The target is MIF4G domain-containing protein B-like from Clupeocephala, possibly a single domain of it: MRLHSVQNCSELFEHLTVSFELSNVIVDQSLKDQIFSREAGRICYTIIQAEAKQTNGNVFRRNLLNRLQQKFKAREETRKRSTQEWVCLVSFICNIFDYLKVKNCLLF

The starting binder is a nanobody: QVQLQESGGGLVQAGGSLRLSCVASGRGFRILLDVWFRQAPGKERKFVAAIVKGATLYAESVKGRFTISRDNAKNTVHLQMNSLKPEDTAVYYCHSLILRSMADYWGKGTQVTVSS

Predicted structure:
């Protein structure tokens, strides 16, 4: 049975790459598919909790929040360009906040 | 393109077991995340389980009863469902997120019916 430690640099790089790309694909899918965006918060929360059990496991969470901040900052351009993407973004952010229990009012 | 096809659904008595499979076929794709969703009649699709590079995630309602696994050689993800309950009755959908793809990859669904 594999323990929770990484065995070499190649395995560490692969784990970090998967976590980074996973946050990218989840954000991208959440902005274009309303069914996925409504449930994506649960997926993100579960990945964040699993990652947190690992030493230095925050790559997914950090990149997810960075991508959300970028999308939030661009929200007015998104609203002008695509009503569907705007609805997806709002649904995604609301769903994530419900699961992450974020009380910081940075988004107000 | 990539196509996903679920199989293994059916009718089963409460307490029974089923094993769902989802086969991904196509050319030049790399799956980063496999997810099972389910949809009961008149309800929204809900997350069931996910797998990424051997790490697994489960909805609280199925934890301990369901096991997700992946056969990378066959590009197949499985959902072993044990101790089935009537509330597990739903159409189960396979969903895969693929590296650098913007297409929606959902299977057509497989019906699971658990009778009391």
């Amino acid at each position: 049975m594999r323990l929770h430690s990484v065995q070499n640099c190649s395995e560490l790089f692969e784990h970090l790459t998967v976590s980074f790309e996973l946050s990218n694909v989840i954000v991208d899918q959440s902005l274009k598919d309303q069914i996925f965006s409504r449930e994506a918060g649960r997926i993100c929360y579960t990945i964040i909790q699993a990652e947190a059990k690992q030493t230095n496991g925050n790559v997914f969470r950090r990149n997810l929040l960075n991508r959300l901040q970028q999308k939030f900052k661009a929200r007015e351009e998104t609203r002008k360009r695509s009503t569907q993407e705007w609805v997806c973004l709002v649904s995604f952010i609301c769903n994530i906040f419900d699961y992450l229990k974020v009380k910081n009012c940075l988004l107000f | 393109q990539v196509q996903l096809q679920e199989s293994g659904g059916g009718l089963v008595q409460a307490g029974g077991s089923l094993r769902l499979s989802c086969v991904a076929s196509g050319r030049g794709f790399r799956i980063l995340l496999d997810v099972w969703f389910r949809q009961a009649p008149g309800k929204e699709r809900k997350f069931v389980a996910a797998i990424v590079k051997g790490a697994t995630l489960y909805a609280e309602s199925v934890k301990g009863r369901f096991t997700i696994s992946r056969d990378n050689a066959k590009n197949t993800v499985h959902l072993q469902m044990n101790s089935l309950k009537p509330e597990d009755t739903a159409v189960y959908y396979c969903h895969s997120l693929i590296l650098r793809s913007m297409a929606d990859y959902w299977g057509k669904g497989t019906q699971v019916t658990v009778s009391s």

The site is a largely helical surface. Target residues Val18, Leu22, Val25, Ile26, Ile35, Phe36 and Ile43 provide nonpolar contacts, alongside acidic Glu14, Glu21 and Asp33, polar Gln29, and basic Arg38 and Arg42. Numbering runs sequentially along each chain, not by an antibody scheme. All structures and outcomes here are computed rather than measured. Each step changes two binder residues in the working design, the best found so far.

## Step 1: Positions 53 and 97

Lys53 to Trp replaces a CDR2 residue that pairs with target Glu14 and touches Val18. Leu97 to Gln replaces a CDR3 residue nestled among target Val25, Ile26, Gln29 and Phe36. Together they are predicted to disfavor binding and are dropped. No reliable pose emerges, though losing a salt bridge and a nonpolar contact could be costly.

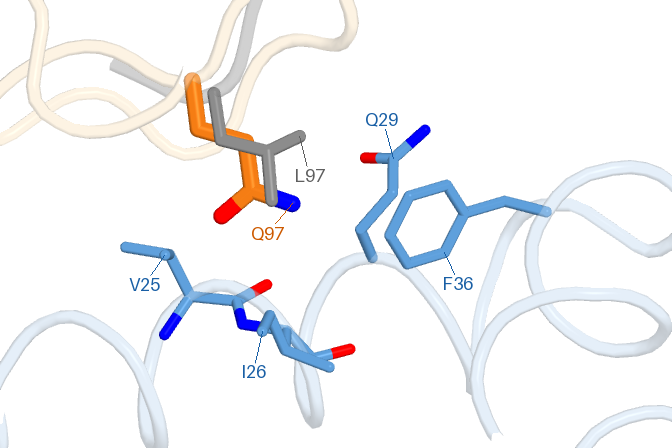
Leu97 to Gln on the earlier pose, with the old side chain gray, the new orange, and target Val25, Ile26, Gln29 and Phe36 blue. Dashes in these pictures mark polar contacts in a single prediction; the description keeps to bonds found in a majority of the models.

## Step 2: Positions 102 and 103

Met102 to Lys and Ala103 to Lys add positive charge to CDR3. Met102 makes a backbone hydrogen bond to target Lys32, while Ala103 grazes Gln29 and Lys32. Versus the working design, the variant is predicted to bind about equally well and is not kept. It docks differently, with neither lysine holding a steady contact.

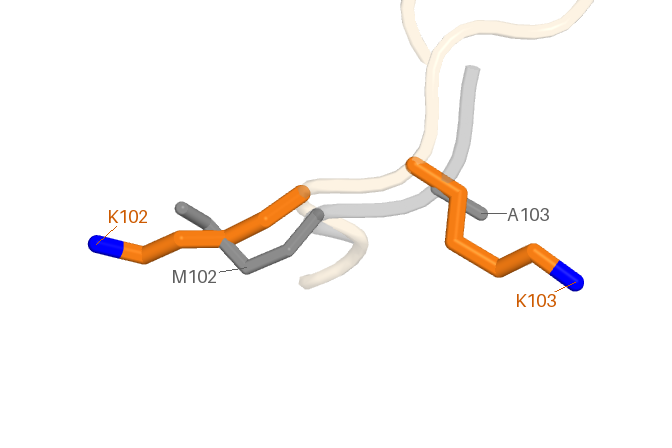
Met102 to Lys and Ala103 to Lys, with the old binder laid onto the new pose.

## Step 3: Positions 97 and 104

Leu97 to Arg brings charge beside target Ile26 and Phe36. Asp104 to Thr replaces a residue that hydrogen-bonds to target Gln29 near the like-charged Asp33. Should the binder carry both, its predicted affinity falls, so neither stays. The pose is uncertain, but arginine may be difficult to bury here.

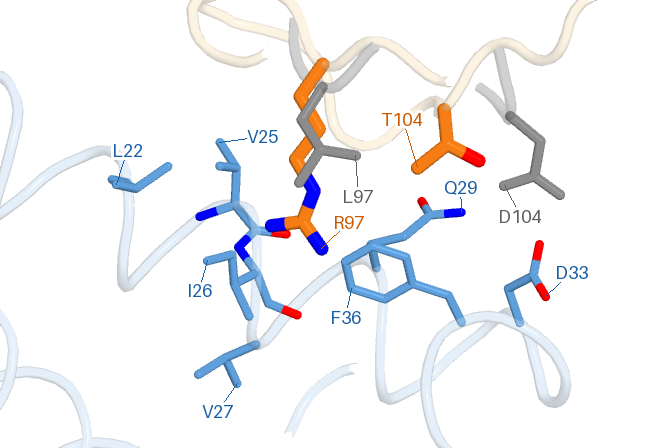
Leu97 to Arg and Asp104 to Thr on the earlier pose, near target Ile26, Gln29, Asp33 and Phe36.

## Step 4: Positions 58 and 104

Tyr58 to Trp enlarges a residue without lasting target contact, and Asp104 to Glu lengthens the acid bonded to target Gln29. The target is expected to find this a looser partner, and it is discarded. No dependable structure shows which change is responsible.

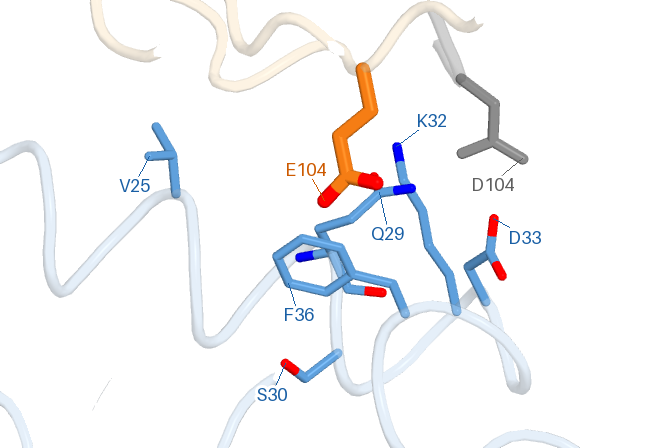
Asp104 to Glu on the earlier pose, near target Gln29, Lys32 and Asp33.

## Step 5: Positions 33 and 97

Leu33 to Ile, in CDR1, and Leu97 to Phe reshape two residues that touch target Ile26. The pair is computed to disfavor binding and is set aside. Their placement is unresolved, but since both remain nonpolar, shape may matter as well as hydrophobicity.

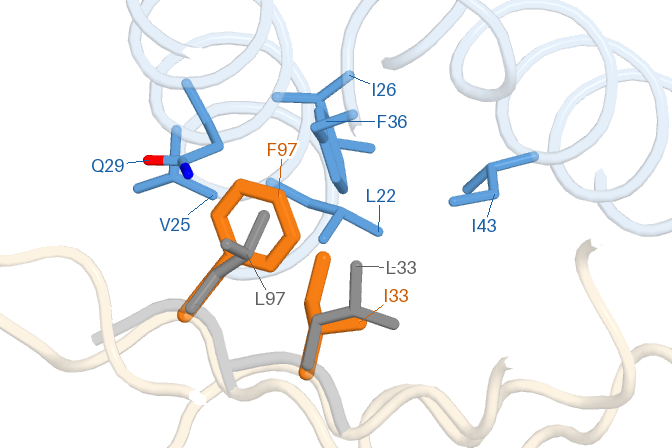
Leu33 to Ile and Leu97 to Phe on the earlier pose, near target Ile26, Phe36 and Ile43.

## Step 6: Positions 97 and 104

Leu97 to Tyr and Asp104 to Lys alter two neighbors of target Gln29. This variant is predicted to bind worse than the working design, which stands. No convincing pose results. Lysine could complement target Asp33, but added bulk at either position may outweigh that.

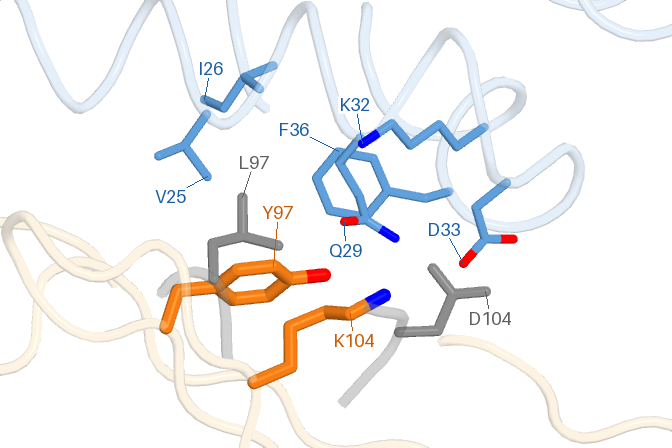
Leu97 to Tyr and Asp104 to Lys, near target Gln29, Asp33 and Phe36.

## Step 7: Positions 32 and 104

Leu32 to Trp enlarges a contact with target Glu21 and Val25, while Asp104 to His puts a ring beside target Gln29. With both, affinity is expected to fall, and neither is retained. Crowding is plausible, though no reliable structure confirms it.

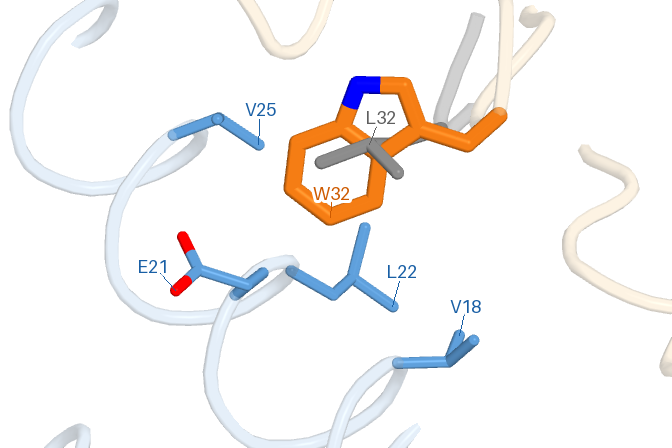
Leu32 to Trp on the earlier pose, near target Val18, Glu21, Leu22 and Val25.

## Step 8: Positions 35 and 97

Val35 to Phe enlarges a residue that just reaches target Ile43, and Leu97 to Phe adds a ring beside target Ile26 and Phe36. The modelled result is a looser partner, which is dropped. Its pose is unsettled, perhaps because the rings lack room.

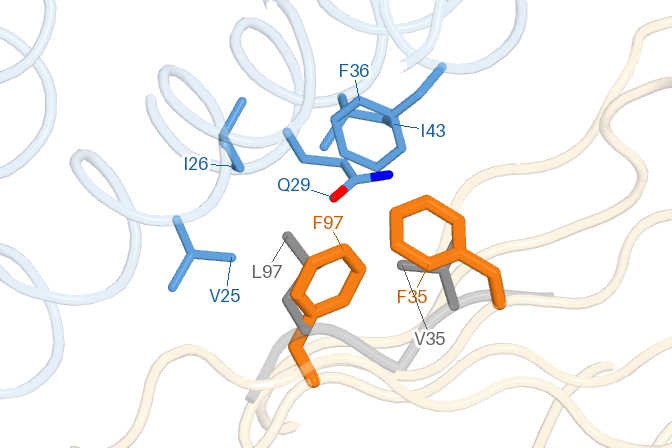
Val35 to Phe and Leu97 to Phe, near target Ile26, Phe36 and Ile43.

## Step 9: Positions 53 and 104

Lys53 to Arg keeps the charge that pairs with target Glu14. Asp104 to Gly removes the side chain beside target Gln29 and Asp33. Together they are predicted to favor binding strongly, and both enter the working design.

Arg53 trades the salt bridge for hydrogen bonds to target Ser19 and the His15 backbone, lying against Val18 and Ser19. Gly104 bonds to target Gln29 through its backbone. Binder Leu33, Met102 and Trp106 gain packing against target Ile43, Asn24 and Asp33, respectively. Arginine's extra hydrogen-bond donors and relief of repulsion near Asp33 may both contribute.

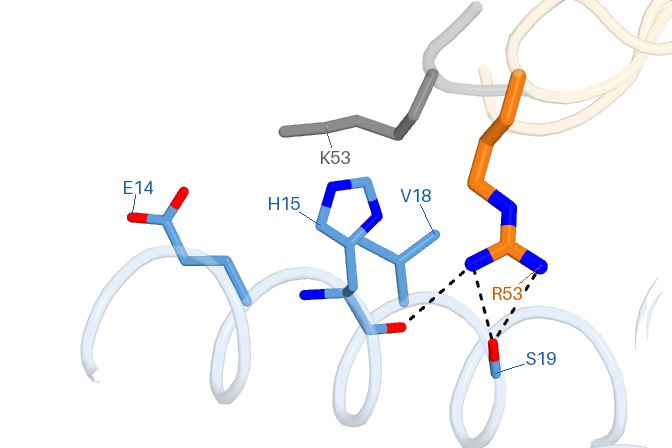
Lys53 to Arg, near target Glu14, His15, Val18 and Ser19.

## Step 10: Positions 97 and 99

Leu97 to Asp places an acid beside target Val25, Ile26 and Phe36, and Leu99 to Ser shortens a contact with target Glu21. Versus the working design, predicted binding is far worse, so both are discarded. No pose is trustworthy, but burying a charge is a likely penalty.

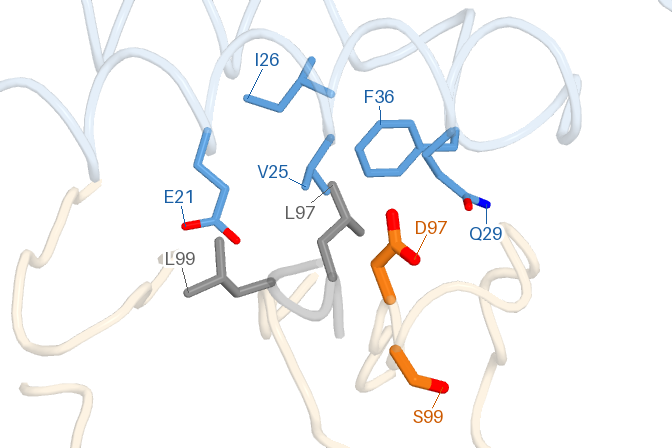
Leu97 to Asp and Leu99 to Ser, near target Glu21, Val25, Ile26 and Phe36.

## Step 11: Positions 53 and 104

Arg53 to His shortens the residue bonded to target His15 and Ser19, while Gly104 to Leu adds bulk beside target Gln29. Should the binder carry both, its computed affinity drops sharply, and they are not kept. The geometry is uncertain, but histidine may fall short of arginine's partners and leucine may crowd the backbone bond.

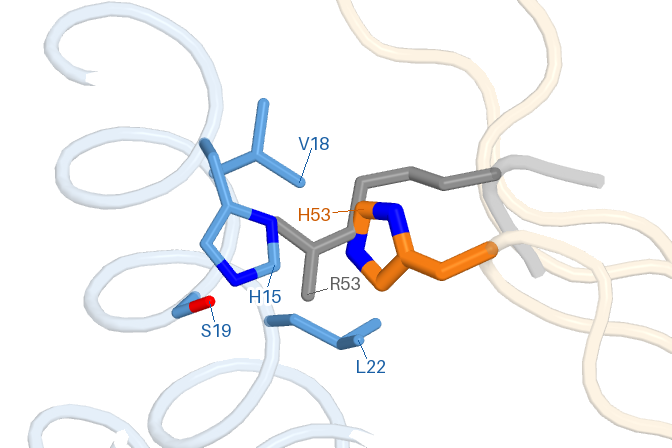
Arg53 to His, near target His15, Val18, Ser19 and Leu22.

## Step 12: Positions 33 and 57

Leu33 to Tyr alters a contact with target Ile26, Phe36 and Ile43, and Leu57 to Ile one with Ile43 and Thr46. The target is predicted to find this a far looser partner, and the working design stands. The binder repositions: Tyr33 meets target Val18 and Leu22 and hydrogen-bonds to Ser19, while Ile57 takes Leu33's former partners. Tyrosine may not fit the original arrangement.

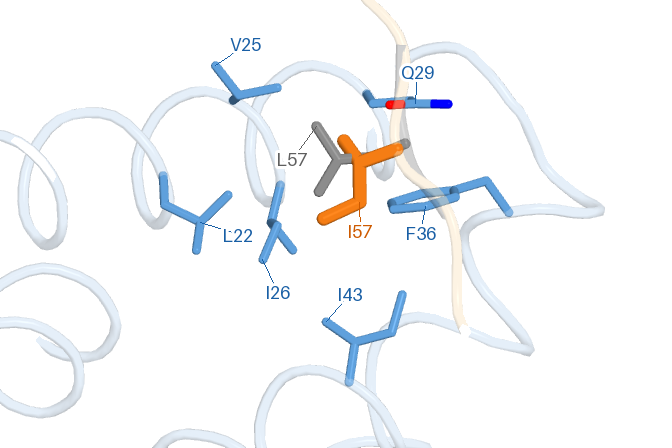
Leu57 to Ile near target Ile26, Phe36 and Ile43, with the old binder laid onto the new pose.

## Step 13: Positions 57 and 102

Leu57 to Asp puts an acid beside target Ile43 and Thr46. Met102 to Lys replaces a residue lying along target Asn24, Val25 and Asp28, with a backbone bond to Lys32. The pair strongly favors predicted binding and joins the working design.

Asp57 forms a salt bridge with target Arg42 and still touches Thr46, and binder Tyr58 gains a backbone bond to Arg42. Lys102 only brushes the target, while binder Leu32 and Leu33 lose target Glu21 and Ile26, respectively. Engaging Arg42 is a plausible explanation, although neither change is tested alone.

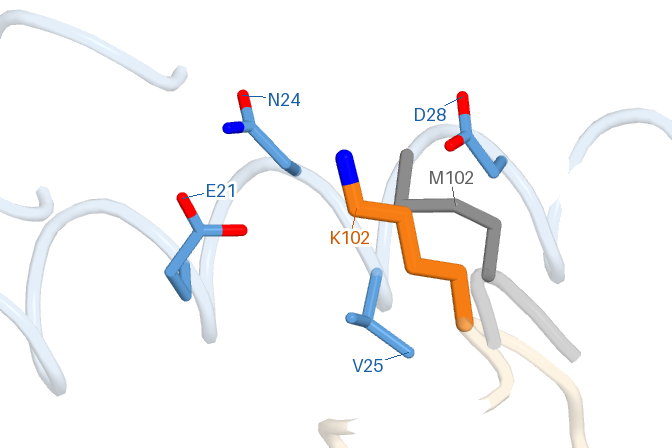
Met102 to Lys, near target Glu21, Asn24, Val25 and Asp28.

## Step 14: Positions 99 and 103

Leu99 to Val trims a contact with target Glu21, and Ala103 to Lys extends a residue skimming target Val25, Gln29 and Lys32. The variant is expected to bind about as well as the working design and is not adopted. Val99 keeps its contact, Lys103 stays peripheral, and binder Arg30 gains a salt bridge to target Glu21. Both positions appear fairly tolerant.

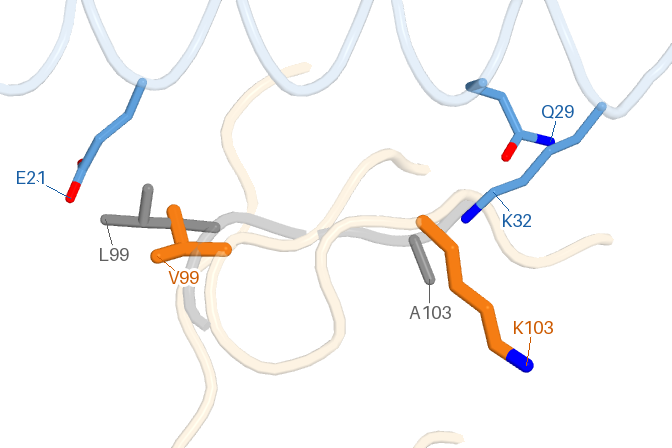
Leu99 to Val and Ala103 to Lys, near target Glu21, Gln29 and Lys32.

## Step 15: Positions 33 and 57

Leu33 to Ala cuts back a contact with target Phe36 and Ile43, and Asp57 to Phe removes the acid paired with target Arg42. With both, predicted affinity falls steeply, and neither stays. No clear pose emerges, but lost packing and lost charge pairing are both likely costs.

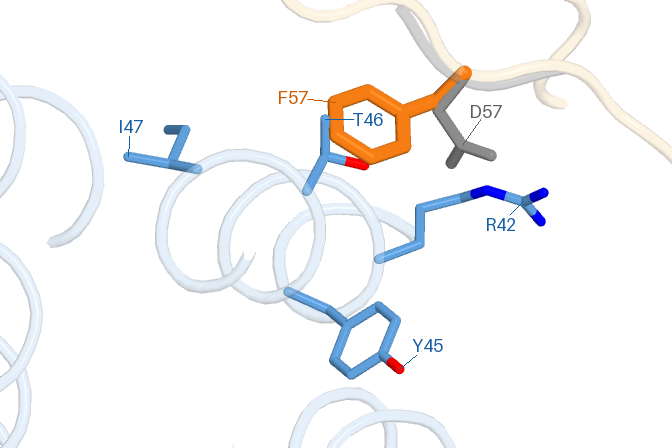
Asp57 to Phe on the earlier pose, near target Arg42, Tyr45, Thr46 and Ile47.

## Step 16: Positions 33 and 104

Leu33 to Pro alters the contact with target Phe36 and Ile43, while Gly104 to Asn adds a side chain where the backbone bonds to target Gln29. The computed result is a much looser partner, which is dropped.

Pro33 retains only Ile43. Asn104 keeps the backbone bond and adds a hydrogen bond to target Asp33. Some contacts appear elsewhere, but binder Leu32, Phe37 and Arg53 lose packing against target Val25, Ile35 and Ser19, respectively. Proline may distort CDR1, or position 104 may need glycine's flexibility.

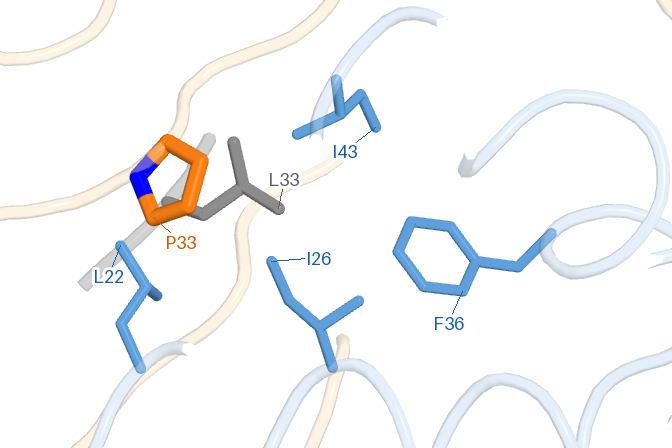
Leu33 to Pro, near target Leu22, Ile26, Phe36 and Ile43.

## Step 17: Positions 32 and 99

Leu32 to Asn puts a polar group beside target Leu22 and Val25, and Leu99 to Val shortens the contact with target Glu21. Their predicted influence is roughly neutral, and neither is kept. Asn32 grazes target Val18 and Leu22, while Val99 meets Glu21 and Leu22. Binder Arg30 loses its salt bridge to target Glu14, and Leu97 loses target Phe36. The contacts do not explain why these losses cost so little.

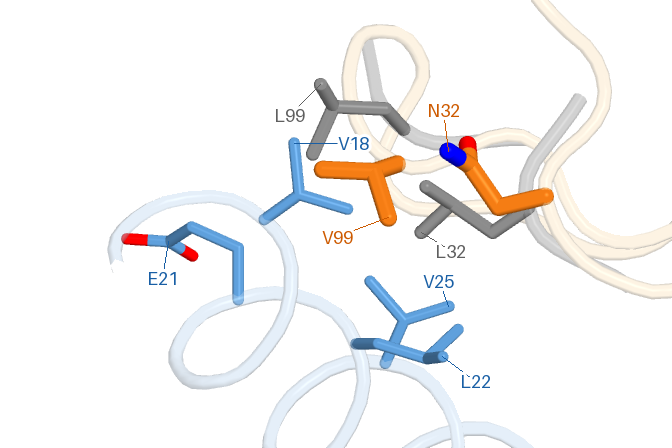
Leu32 to Asn and Leu99 to Val, near target Val18, Glu21, Leu22 and Val25.

## Step 18: Positions 33 and 97

Leu33 to Val and Leu97 to Ser shrink two residues resting against target Phe36 and its nonpolar neighbors. Versus the working design, which stands, predicted binding is about equal. Val33 makes only glancing contacts, and Ser97 hydrogen-bonds to target Gln29. Binder Gly104 loses its own bond to Gln29, and Arg53 its packing against target Ser19. Serine's small size and new bond may compensate, so leucine at 97 appears replaceable in this setting.

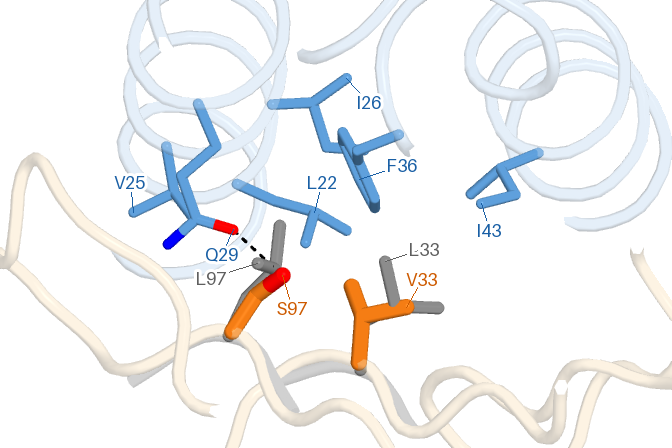
Leu33 to Val and Leu97 to Ser, near target Ile26, Gln29, Phe36 and Ile43.

## The resulting design

The best design carries Lys53 to Arg, Leu57 to Asp, Met102 to Lys and Asp104 to Gly, and is predicted to bind far better than the start: QVQLQESGGGLVQAGGSLRLSCVASGRGFRILLDVWFRQAPGKERKFVAAIVRGATDYAESVKGRFTISRDNAKNTVHLQMNSLKPEDTAVYYCHSLILRSKAGYWGKGTQVTVSS

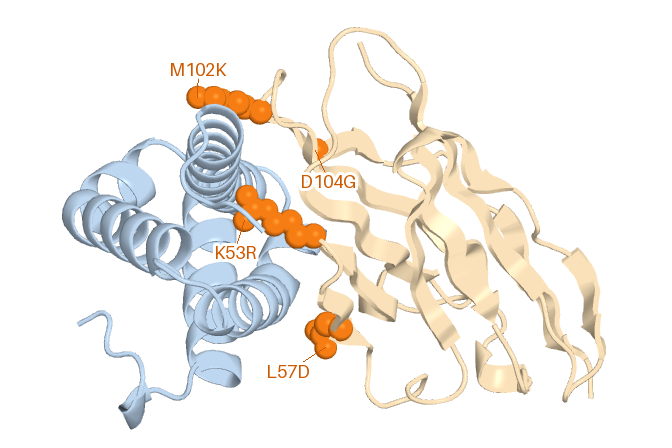
The final complex, with the target pale blue, the binder pale orange and the changed side chains as orange spheres.

The predictions favor a nonpolar center with matched polar edges. In the confidently modelled final interface, binder Leu32, Leu33, Phe37, Phe47, Val52 and Leu97 cover the target's hydrophobic face. Around them, binder Arg30, Glu44 and Asp57 pair with target Glu14, Arg38 and Arg42, respectively, and binder Trp106 bonds to target Asp33.

The favored changes come in pairs: a long hydrogen-bond donor, arginine, at 53 with glycine at 104, and an acid at 57 with a lightly engaged lysine at 102. Leucine suits 33 and 97, although valine and serine there are tolerated together, and positions 32, 99 and 103 allow some variation. As far as paired changes can show, the predictions argue against aromatic or charged residues at 97, aromatic rings at 32, 33 and 35, proline or alanine at 33, and restoring a side chain at 104.